Shaping an antibody Fv against a DUF3489 domain-containing protein

The surface this Fv covers runs along a helix near the target's N-terminus, takes in neighbouring loops and a short strand, and ends on an acidic tail. It offers a mixture of lysines and nonpolar side chains. The target is a DUF3489 domain-containing protein from an uncultured Erythrobacter species, possibly just one domain of it. All structures and binding outcomes here are computed, not measured.

Target: MSKKAKLIQLMKRKEGVSLADASKALEWQPHTVRAAISRLRKDGHAIELTNTAKGNRYVLKAGDDA

Starting design: VH: QVQLQESGPGLVEPSGTLSLTCAVSGGSVTGGRWWTWVRQTPGTGLEWIGEIYAGEFTFYNPSLKSRVTISVDKSKNQFSLKLSSVIAADTAAYYCARLGNDIWAFEYWGQGTLVTVSS VL: DIQMTQSPSSLSASVGDRVSITCRASQNIDDDLNWYQQKPGKAPKLLINAASTLQSGVPSRVSGSGSGTDFTLTISSLQSEDFATYYCQQYYSLPYTFGQGTKVEIK

Modelled complex:
């Protein structure tokens, strides 16, 4: 599984993933994680940054495709 | 309305490759959606095989990971399943499916196709 | 892998009966559970998403409840079109897994 696919899997979870947890899981610097998420958003992926009691978490939404 | 239809050979020899195609209408196979293969046997029930997201990212059941490939043909608006080194236990009804709008559930299903592994 | 265990594996009931089917997950899956109905020779049909959210076109006699590890599908007054096999499915983590099914038969 590529690290980009792993990032998608982490964000697909109901609670999403924090920047710190994604950085640790992927063995990427936080700025690399942010850049990867930025590129995925630009490609049309519905990734939301949700503020929770545990901090900010990136969540991939099941998008609509009419 | 999104519609899905499986096609492919109904009989595969042991050690051969199972190859199925799902034709998609009413939506784009590369349109930011999760395209899925599921199989069903009377003995093991329903089993998730894997999925492809946005025509690029693949996710496979670990039980099948070494033998399975899911891919997209954008020009034909189709996605495909290849399962290599088949055995009798791979005999099943195979379904293609897609996640629904804004929910993590298989709302759209193909009709299913039976594939038999036999000499 | 998260195992999903349904109970009972089959049941016989009459039109008008109230029936309940349970699904137990081997670990907490929050409310990340779907229910499907399947008739012979047909693909599964989604009934319920997220443990309790009824899908469009599904009759209100069908309901779902539960969270964590224990979930229930209830049909409050069984109709002839409800004789089918029912499957639960978790989407909490990959691989997605299904229960083994519950066959609801006419008595």
């Amino acid at each position: 599984m590529s690290k980009k696919a792993k990032l998608i899997q982490l964000m697909k979870r109901k609670e999403g993933v924090s920047l710190a947890d994604a950085s640790k899981a992927l063995e990427w610097q936080p700025h690399t994680v942010r850049a990867a998420i930025s590129r995925l958003r630009k490609d049309g992926h519905a990734i939301e940054l949700t503020n929770t009691a545990k901090g900010n978490r990136y969540v991939l939404k099941a998008g609509d495709d009419a | 309305q999104v519609q899905l239809q499986e096609s492919g050979p109904g009989l595969v020899e042991p050690s051969g490759t199972l190859s199925l195609t799902c034709a998609v209408s009413g939506g784009s196979v590369t349109g930011g959606r999760w395209w899925t293969w599921v199989r069903q046997t009377p003995g093991t029930g329903l089993e998730w095989i894997g999925e492809i997201y946005a025509g690029e990212f693949t996710f496979y059941n670990p039980s099948l990971k070494s033998r399975v490939t899911i891919s997209v043909d954008k020009s034909k608006n189709q996605f495909s399943l290849k399962l290599s080194s088949v055995i009798a236990a791979d005999t099943a009804a195979y379904y293609c499916a897609r996640l629904g709008n804004d929910i993590w559930a298989f709302e759209y299903w193909g009709q299913g196709t039976l594939v038999t592994v036999s000499s | 892998d998260i195992q999903m265990t349904q109970s009972p594996s089959s049941l016989s009931a009459s039109v008008g009966d109230r029936v309940s089917i349970t699904c137990r997950a081997s670990q907490n899956i929050d409310d990340d559970l779907n229910w499907y109905q399947q008739k012979p020779g047909k693909a599964p049909k989604l009934l319920i998403n997220a443990a309790s959210t009824l899908q469009s076109g599904v009759p209100s006699r069908v309901s779902g409840s539960g969270s964590g590890t224990d979930f229930t599908l209830t049909i409050s007054s069984l109709q002839s079109e409800d004789f089918a096999t029912y499957y639960c499915q978790q989407y909490y983590s990959l691989p997605y897994t299904f229960g083994q099914g519950t066959k609801v038969e006419i008595k």

Numbering is sequential along each chain. Binder residues carry VH or VL, and residues without a prefix belong to the target. Each variant is built on and compared with the working design, the best one so far.

Problem: What happens to the starting design with VH W34->F/VH W104->Y/VL D30->K?

Solution: A large predicted gain, and all three substitutions are carried forward. In CDR-H1, VH F34 keeps the tryptophan's contacts with K12 and L60 but leaves I8. In CDR-H3, VH W104 lay against K12, K61 and A62, whereas the tyrosine hydrogen bonds to the K12 backbone and rests on K14. VL K30 introduces a like charge near K54. Elsewhere, VH I103 reaches L60 and CDR-H1 forms new backbone hydrogen bonds with G63 and D65, while VH R33 loses some tail contacts. Smaller rings may let the loops settle differently, but no single substitution can take the credit.

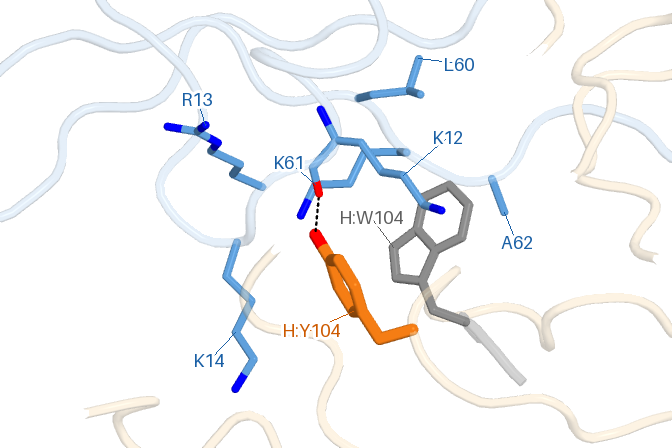
VH W104->Y beside target K12, K14 and A62, with the old side chain gray, the new one orange and target residues blue. Only one of the repeated predictions is pictured each time, with dashes for its possible hydrogen bonds; the description keeps to bonds found in a majority of the models.

Problem: How does CDR-H1 respond to VH S28->N/VH G31->Q?

Solution: The variant is predicted to bind much worse. VH S28 touched A66 and shared a backbone hydrogen bond with D65, and VH G31 grazed D64. Neither replacement keeps a lasting contact, so the larger side chains may shift the loop away from the tail.

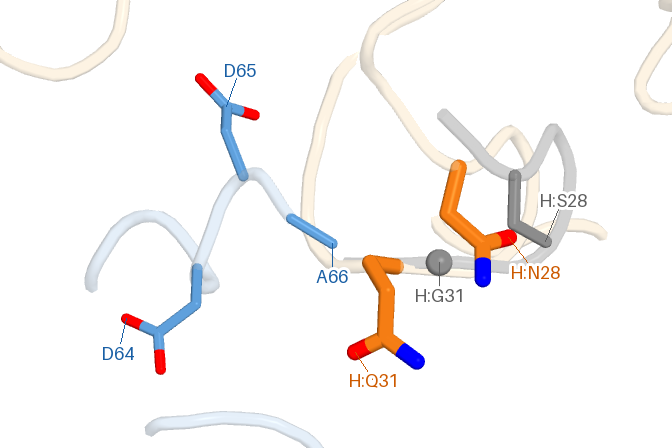
VH S28->N and VH G31->Q with target D64, D65 and A66.

Problem: What comes of VH Y53->H/VH Y104->R?

Solution: This is a far poorer predicted binder. In CDR-H2, VH H53 retains the hydrogen bond to H45 and the contact with I8, but loses the tyrosine's packing against H45 and L60. VH R104 hydrogen bonds to the backbones of K12 and L60 but gives up K14. With hydrogen bonds preserved, lost aromatic packing is a plausible cause, as is added positive charge among lysines.

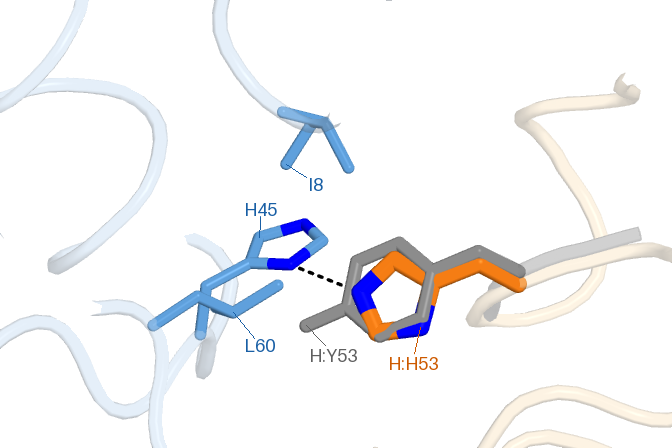
VH Y53->H with target I8, H45 and L60.

Problem: Where does VH G26->R/VH R98->Y lead?

Solution: To a predicted loss. VH position 26 makes no lasting contact before or after. VH R98, at the base of CDR-H3, formed a salt bridge with D65 that neutral tyrosine cannot replace, and VH I103 also comes off L60. The missing charge pair is the likeliest explanation.

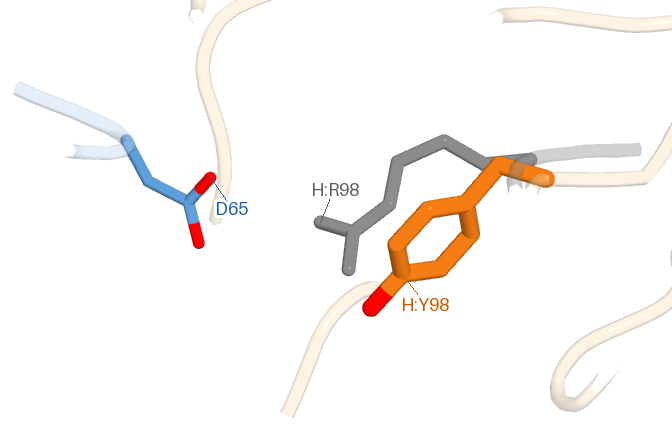
VH R98->Y with target D65.

Problem: What does VH L99->H do in CDR-H3?

Solution: It gives a predicted gain and joins the working design. The leucine only brushed K12, and the histidine only brushes A62. The backbone hydrogen bond between VH S28 and D65 disappears too, so the contacts do not explain the improvement.

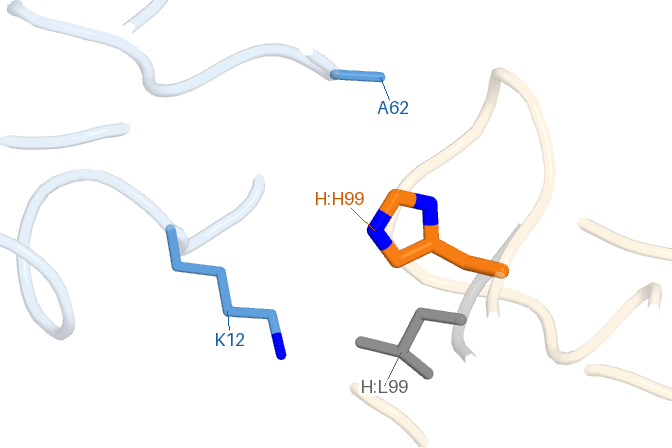
VH L99->H with target K12 and A62.

Problem: How does VH S28->R/VH R33->G/VL L94->V fare?

Solution: It is predicted to bind worse. VH R28, where serine just reached A66, makes a salt bridge with D65. However, VH G33 forfeits the old arginine's bridge to D65 and its hydrogen bond to the G63 backbone. VL V94 still meets Q9. VH R98 switches from D65 to D64, and VH I103 leaves K12 and A62. An arginine at one loop position apparently does not make up for these rearrangements.

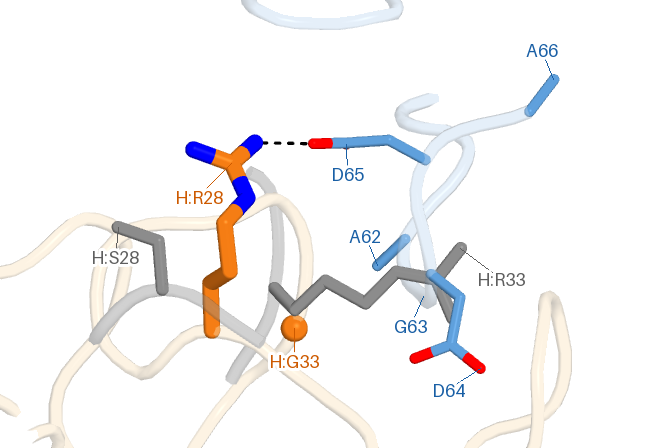
VH R33->G and VH S28->R with target G63, D65 and A66.

Problem: What is the effect of VH F57->Y in CDR-H2?

Solution: Predicted binding is essentially unchanged, and the working design keeps phenylalanine. Both rings lie against K4, A5 and I8, and tyrosine also reaches L40. The shared ring seems to do the work, with the hydroxyl simply tolerated.

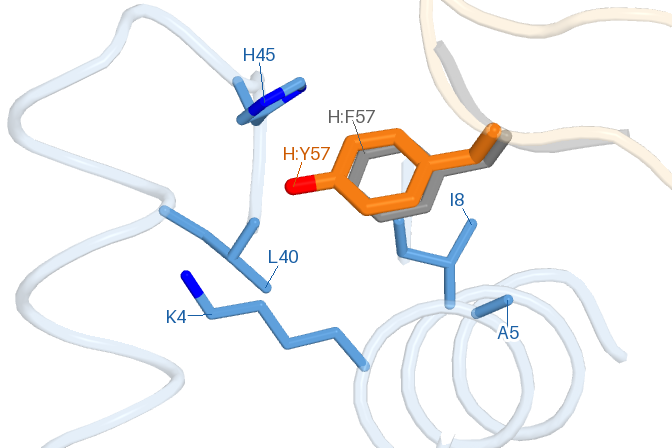
VH F57->Y with target K4, A5, I8 and L40.

Problem: What follows from VH F34->P/VH G100->W/VH Y104->F?

Solution: The result is a poorer predicted binder. VH P34 only skims K12, where phenylalanine covered both K12 and L60. VH G100 grazed A62, and the tryptophan finds no partner. VH F104 stays on R13 and K14 but, lacking a hydroxyl, loses the hydrogen bond to the K12 backbone. VL Y96 also loses its hydrogen bond to K12. A new salt bridge from VH E56 to K4 seems insufficient to offset this looser hold on K12.

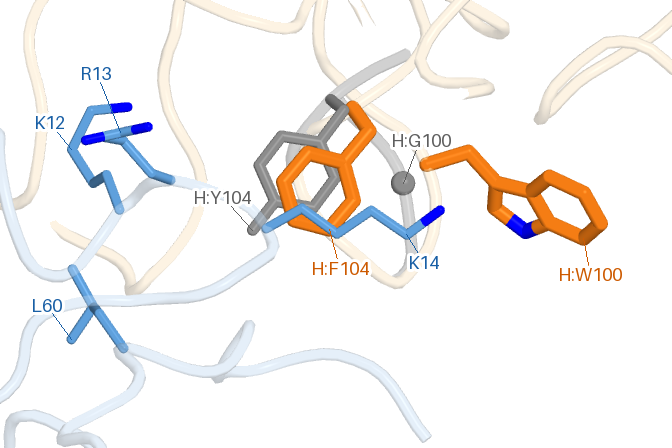
VH Y104->F and VH G100->W with target K12, R13 and K14.

Problem: What does VH R98->S do on its own?

Solution: It causes a large predicted loss. Serine is too short and uncharged to replace the salt bridge with D65, and the complex can no longer be modelled with confidence. Together with the earlier tyrosine variant, this suggests that the arginine anchors the tail, though it may also support CDR-H3.

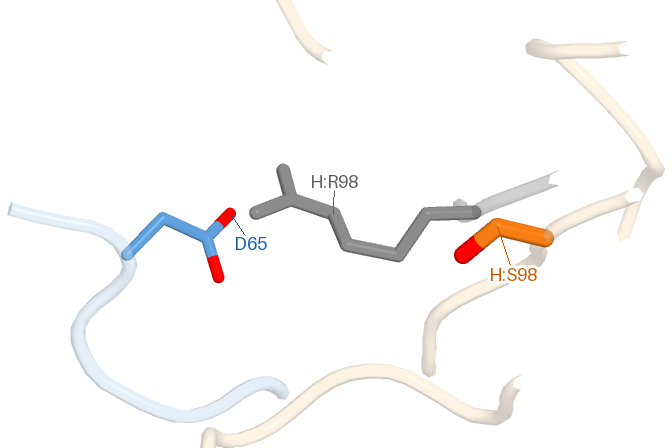
VH R98->S with target D65.

Problem: What about VH Y104->P/VL L94->G/VL Y96->I?

Solution: This variant is predicted to bind far worse. The original residues covered K12 through K14, touched Q9 and supplied two hydrogen bonds to K12. None of the replacements has a side chain that can hydrogen bond. The modelled placement is unreliable, so new contacts cannot be read and the three effects cannot be separated.

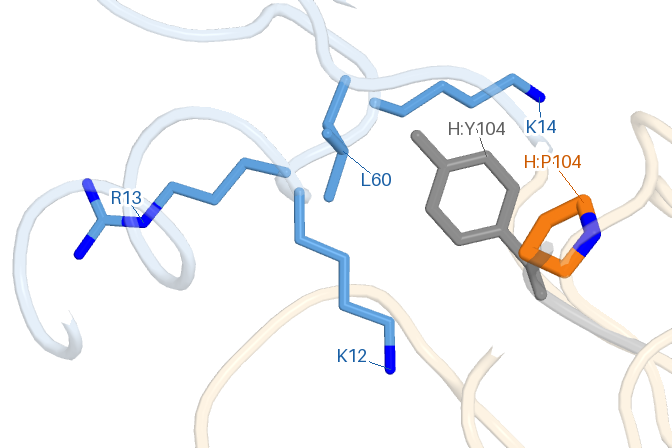
VH Y104->P laid onto the working design's pose, with target K12, R13 and K14.

Problem: How does VH G31->I/VH E51->Q/VH Y104->D compare?

Solution: It is a much poorer predicted binder. VH I31 gains a contact with D65 that glycine lacked. VH Q51 loses the glutamate's salt bridge to K12, and VH D104 forms one instead, surrendering the tyrosine's backbone hydrogen bond and its packing along K12 through K14. VH F34 and VH I103 lose contacts too. Offering K12 an acid from a different position appears not to be enough.

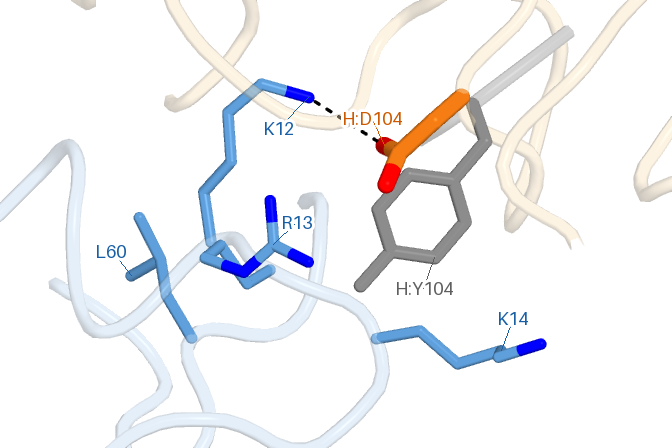
VH Y104->D with target K12, R13 and K14.

Problem: What results from VH S28->D/VH R33->K/VH F59->I?

Solution: A large predicted loss. VH D28 sits more firmly against A66 than serine did, and VH K33 preserves the arginine's bonds to G63 and D65. The clearest change is in CDR-H2, where VH F59 spanned M1, A5, I8 and Q9 and isoleucine reaches only Q9. That lost coverage may be responsible, although an aspartate near the acidic tail could contribute.

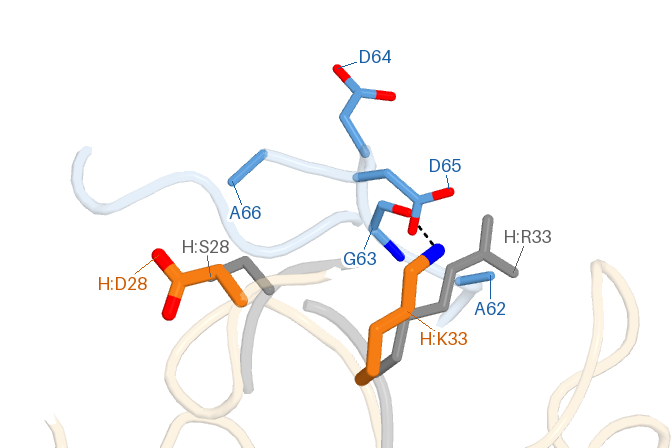
VH R33->K and VH S28->D with target G63, D65 and A66.

Problem: What happens with VH G32->Q/VL D32->Q?

Solution: The variant is predicted to bind better and becomes the working design. VH Q32 keeps the glycine's backbone hydrogen bond to G63 and adds contacts with G44 and H45. In CDR-L1, VL D32 paired with K14 but sat near the like charge of E15. Glutamine rests against K14 and hydrogen bonds to E15, so a neutral amide may suit this mixed patch. The predicted gain belongs to the pair, and comes despite losing two further salt bridges, VH R33 to D65 and VL D31 to K14.

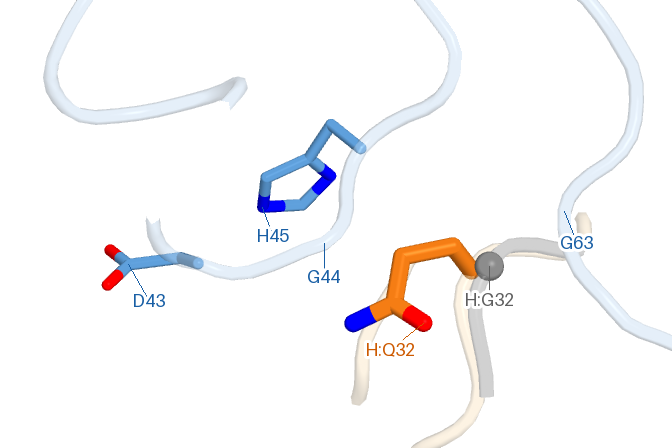
VH G32->Q with target G44, H45 and G63.

Problem: What does VH I103->T do in CDR-H3?

Solution: It makes a far poorer predicted binder. Isoleucine nestled against K12 and A62, while the smaller, more polar threonine holds neither. Neighbouring VH Y104 also lets go of R13. VH R33 regains its bridge to D65, but that apparently cannot replace the nonpolar packing.

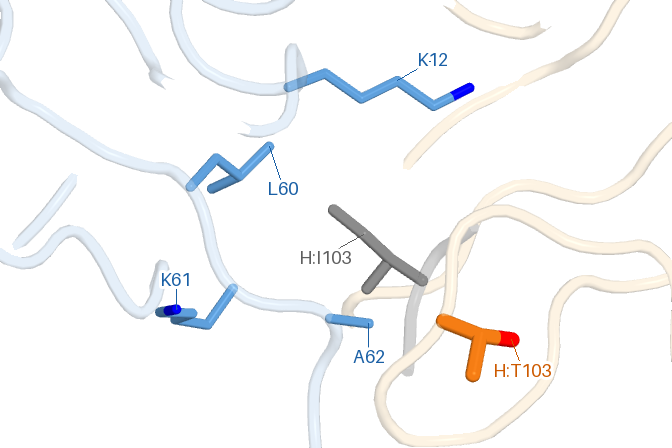
VH I103->T with target K12, L60 and A62.

Problem: How does VL L94->V behave alone in CDR-L3?

Solution: Predicted binding stays about level, and leucine is retained. The shorter valine only grazes Q9, which leucine lay against. Close packing here seems to matter little.

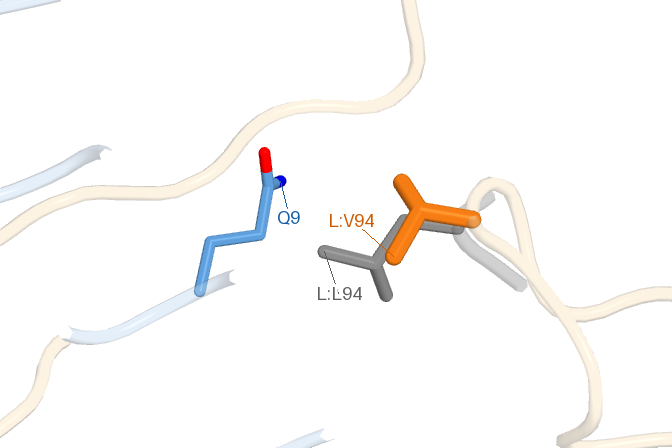
VL L94->V with target Q9.

Problem: What is the outcome of VH I103->E?

Solution: A predicted loss. Although glutamate could in principle pair with K12, it makes no lasting contact, and the packing against K12 and A62 is gone. The VH E51 bridge to K12 also breaks, while bridges to D65 and K14 return elsewhere. As with threonine, a polar side chain seems ill suited to this spot.

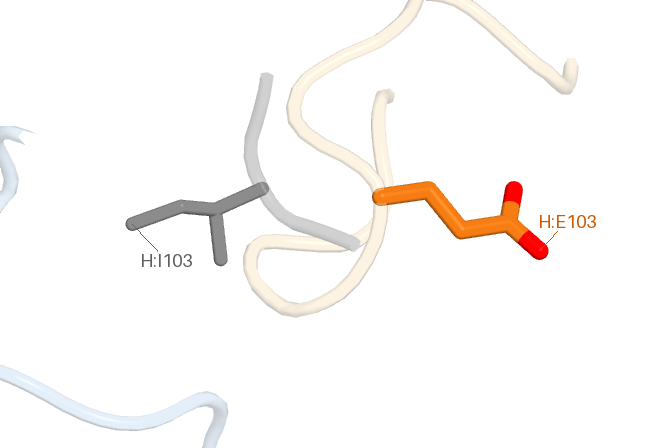
VH I103->E, with the old binder laid onto the new pose and no target residue close enough to be drawn.

Problem: What comes of VH Q32->G/VH I103->Y?

Solution: The variant is predicted to bind much worse. VH G32 keeps the backbone bond to G63 but loses G44 and H45. VH Y103 touches more than isoleucine did, covering K12, L60, K61 and A62 and hydrogen bonding to the backbones of the last two. Yet VH Y104 loses its backbone hydrogen bonds to K12 and R13. The bulky ring may displace its neighbour, though the return to glycine could share the blame.

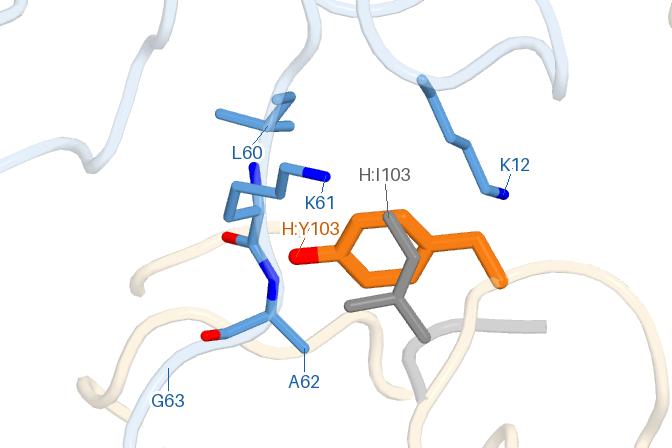
VH I103->Y with target K12, L60, K61 and A62.

The best design overall carries VH G32->Q/VH W34->F/VH L99->H/VH W104->Y/VL D30->K/VL D32->Q. It is predicted to bind far better than the starting design, with a confidently modelled interface.

Final design: VH: QVQLQESGPGLVEPSGTLSLTCAVSGGSVTGQRFWTWVRQTPGTGLEWIGEIYAGEFTFYNPSLKSRVTISVDKSKNQFSLKLSSVIAADTAAYYCARHGNDIYAFEYWGQGTLVTVSS VL: DIQMTQSPSSLSASVGDRVSITCRASQNIKDQLNWYQQKPGKAPKLLINAASTLQSGVPSRVSGSGSGTDFTLTISSLQSEDFATYYCQQYYSLPYTFGQGTKVEIK

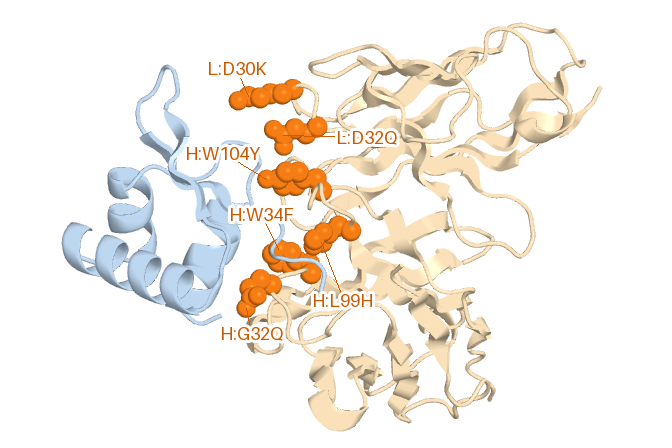
The final complex, with the target pale blue, the binder pale orange and side chains that differ from the start as orange spheres.

The predictions favor a binder that surrounds K12, with an acid at VH 51, hydrogen-bonding tyrosines at VH 104 and VL 96, phenylalanine at VH 34 and nonpolar isoleucine at VH 103. They favor aromatic rings at VH 53, 57 and 59 over the helix face around I8, and arginine at VH 98 for D65. At the edges, the best design places glutamines by H45 and by K14 and E15, and VL K30 pairs with E15. Histidine is favored over leucine at VH 99 for reasons that remain unclear.

Single substitutions give the firmest predicted warnings: avoid removing the VH 98 arginine or putting threonine or glutamate at VH 103. Combined variants also argue against shrinking the CDR-H2 rings or disturbing VH Y104. Tyrosine at VH 57 and valine at VL 94 are tolerated, and an extra salt bridge is not by itself a sign of better predicted binding.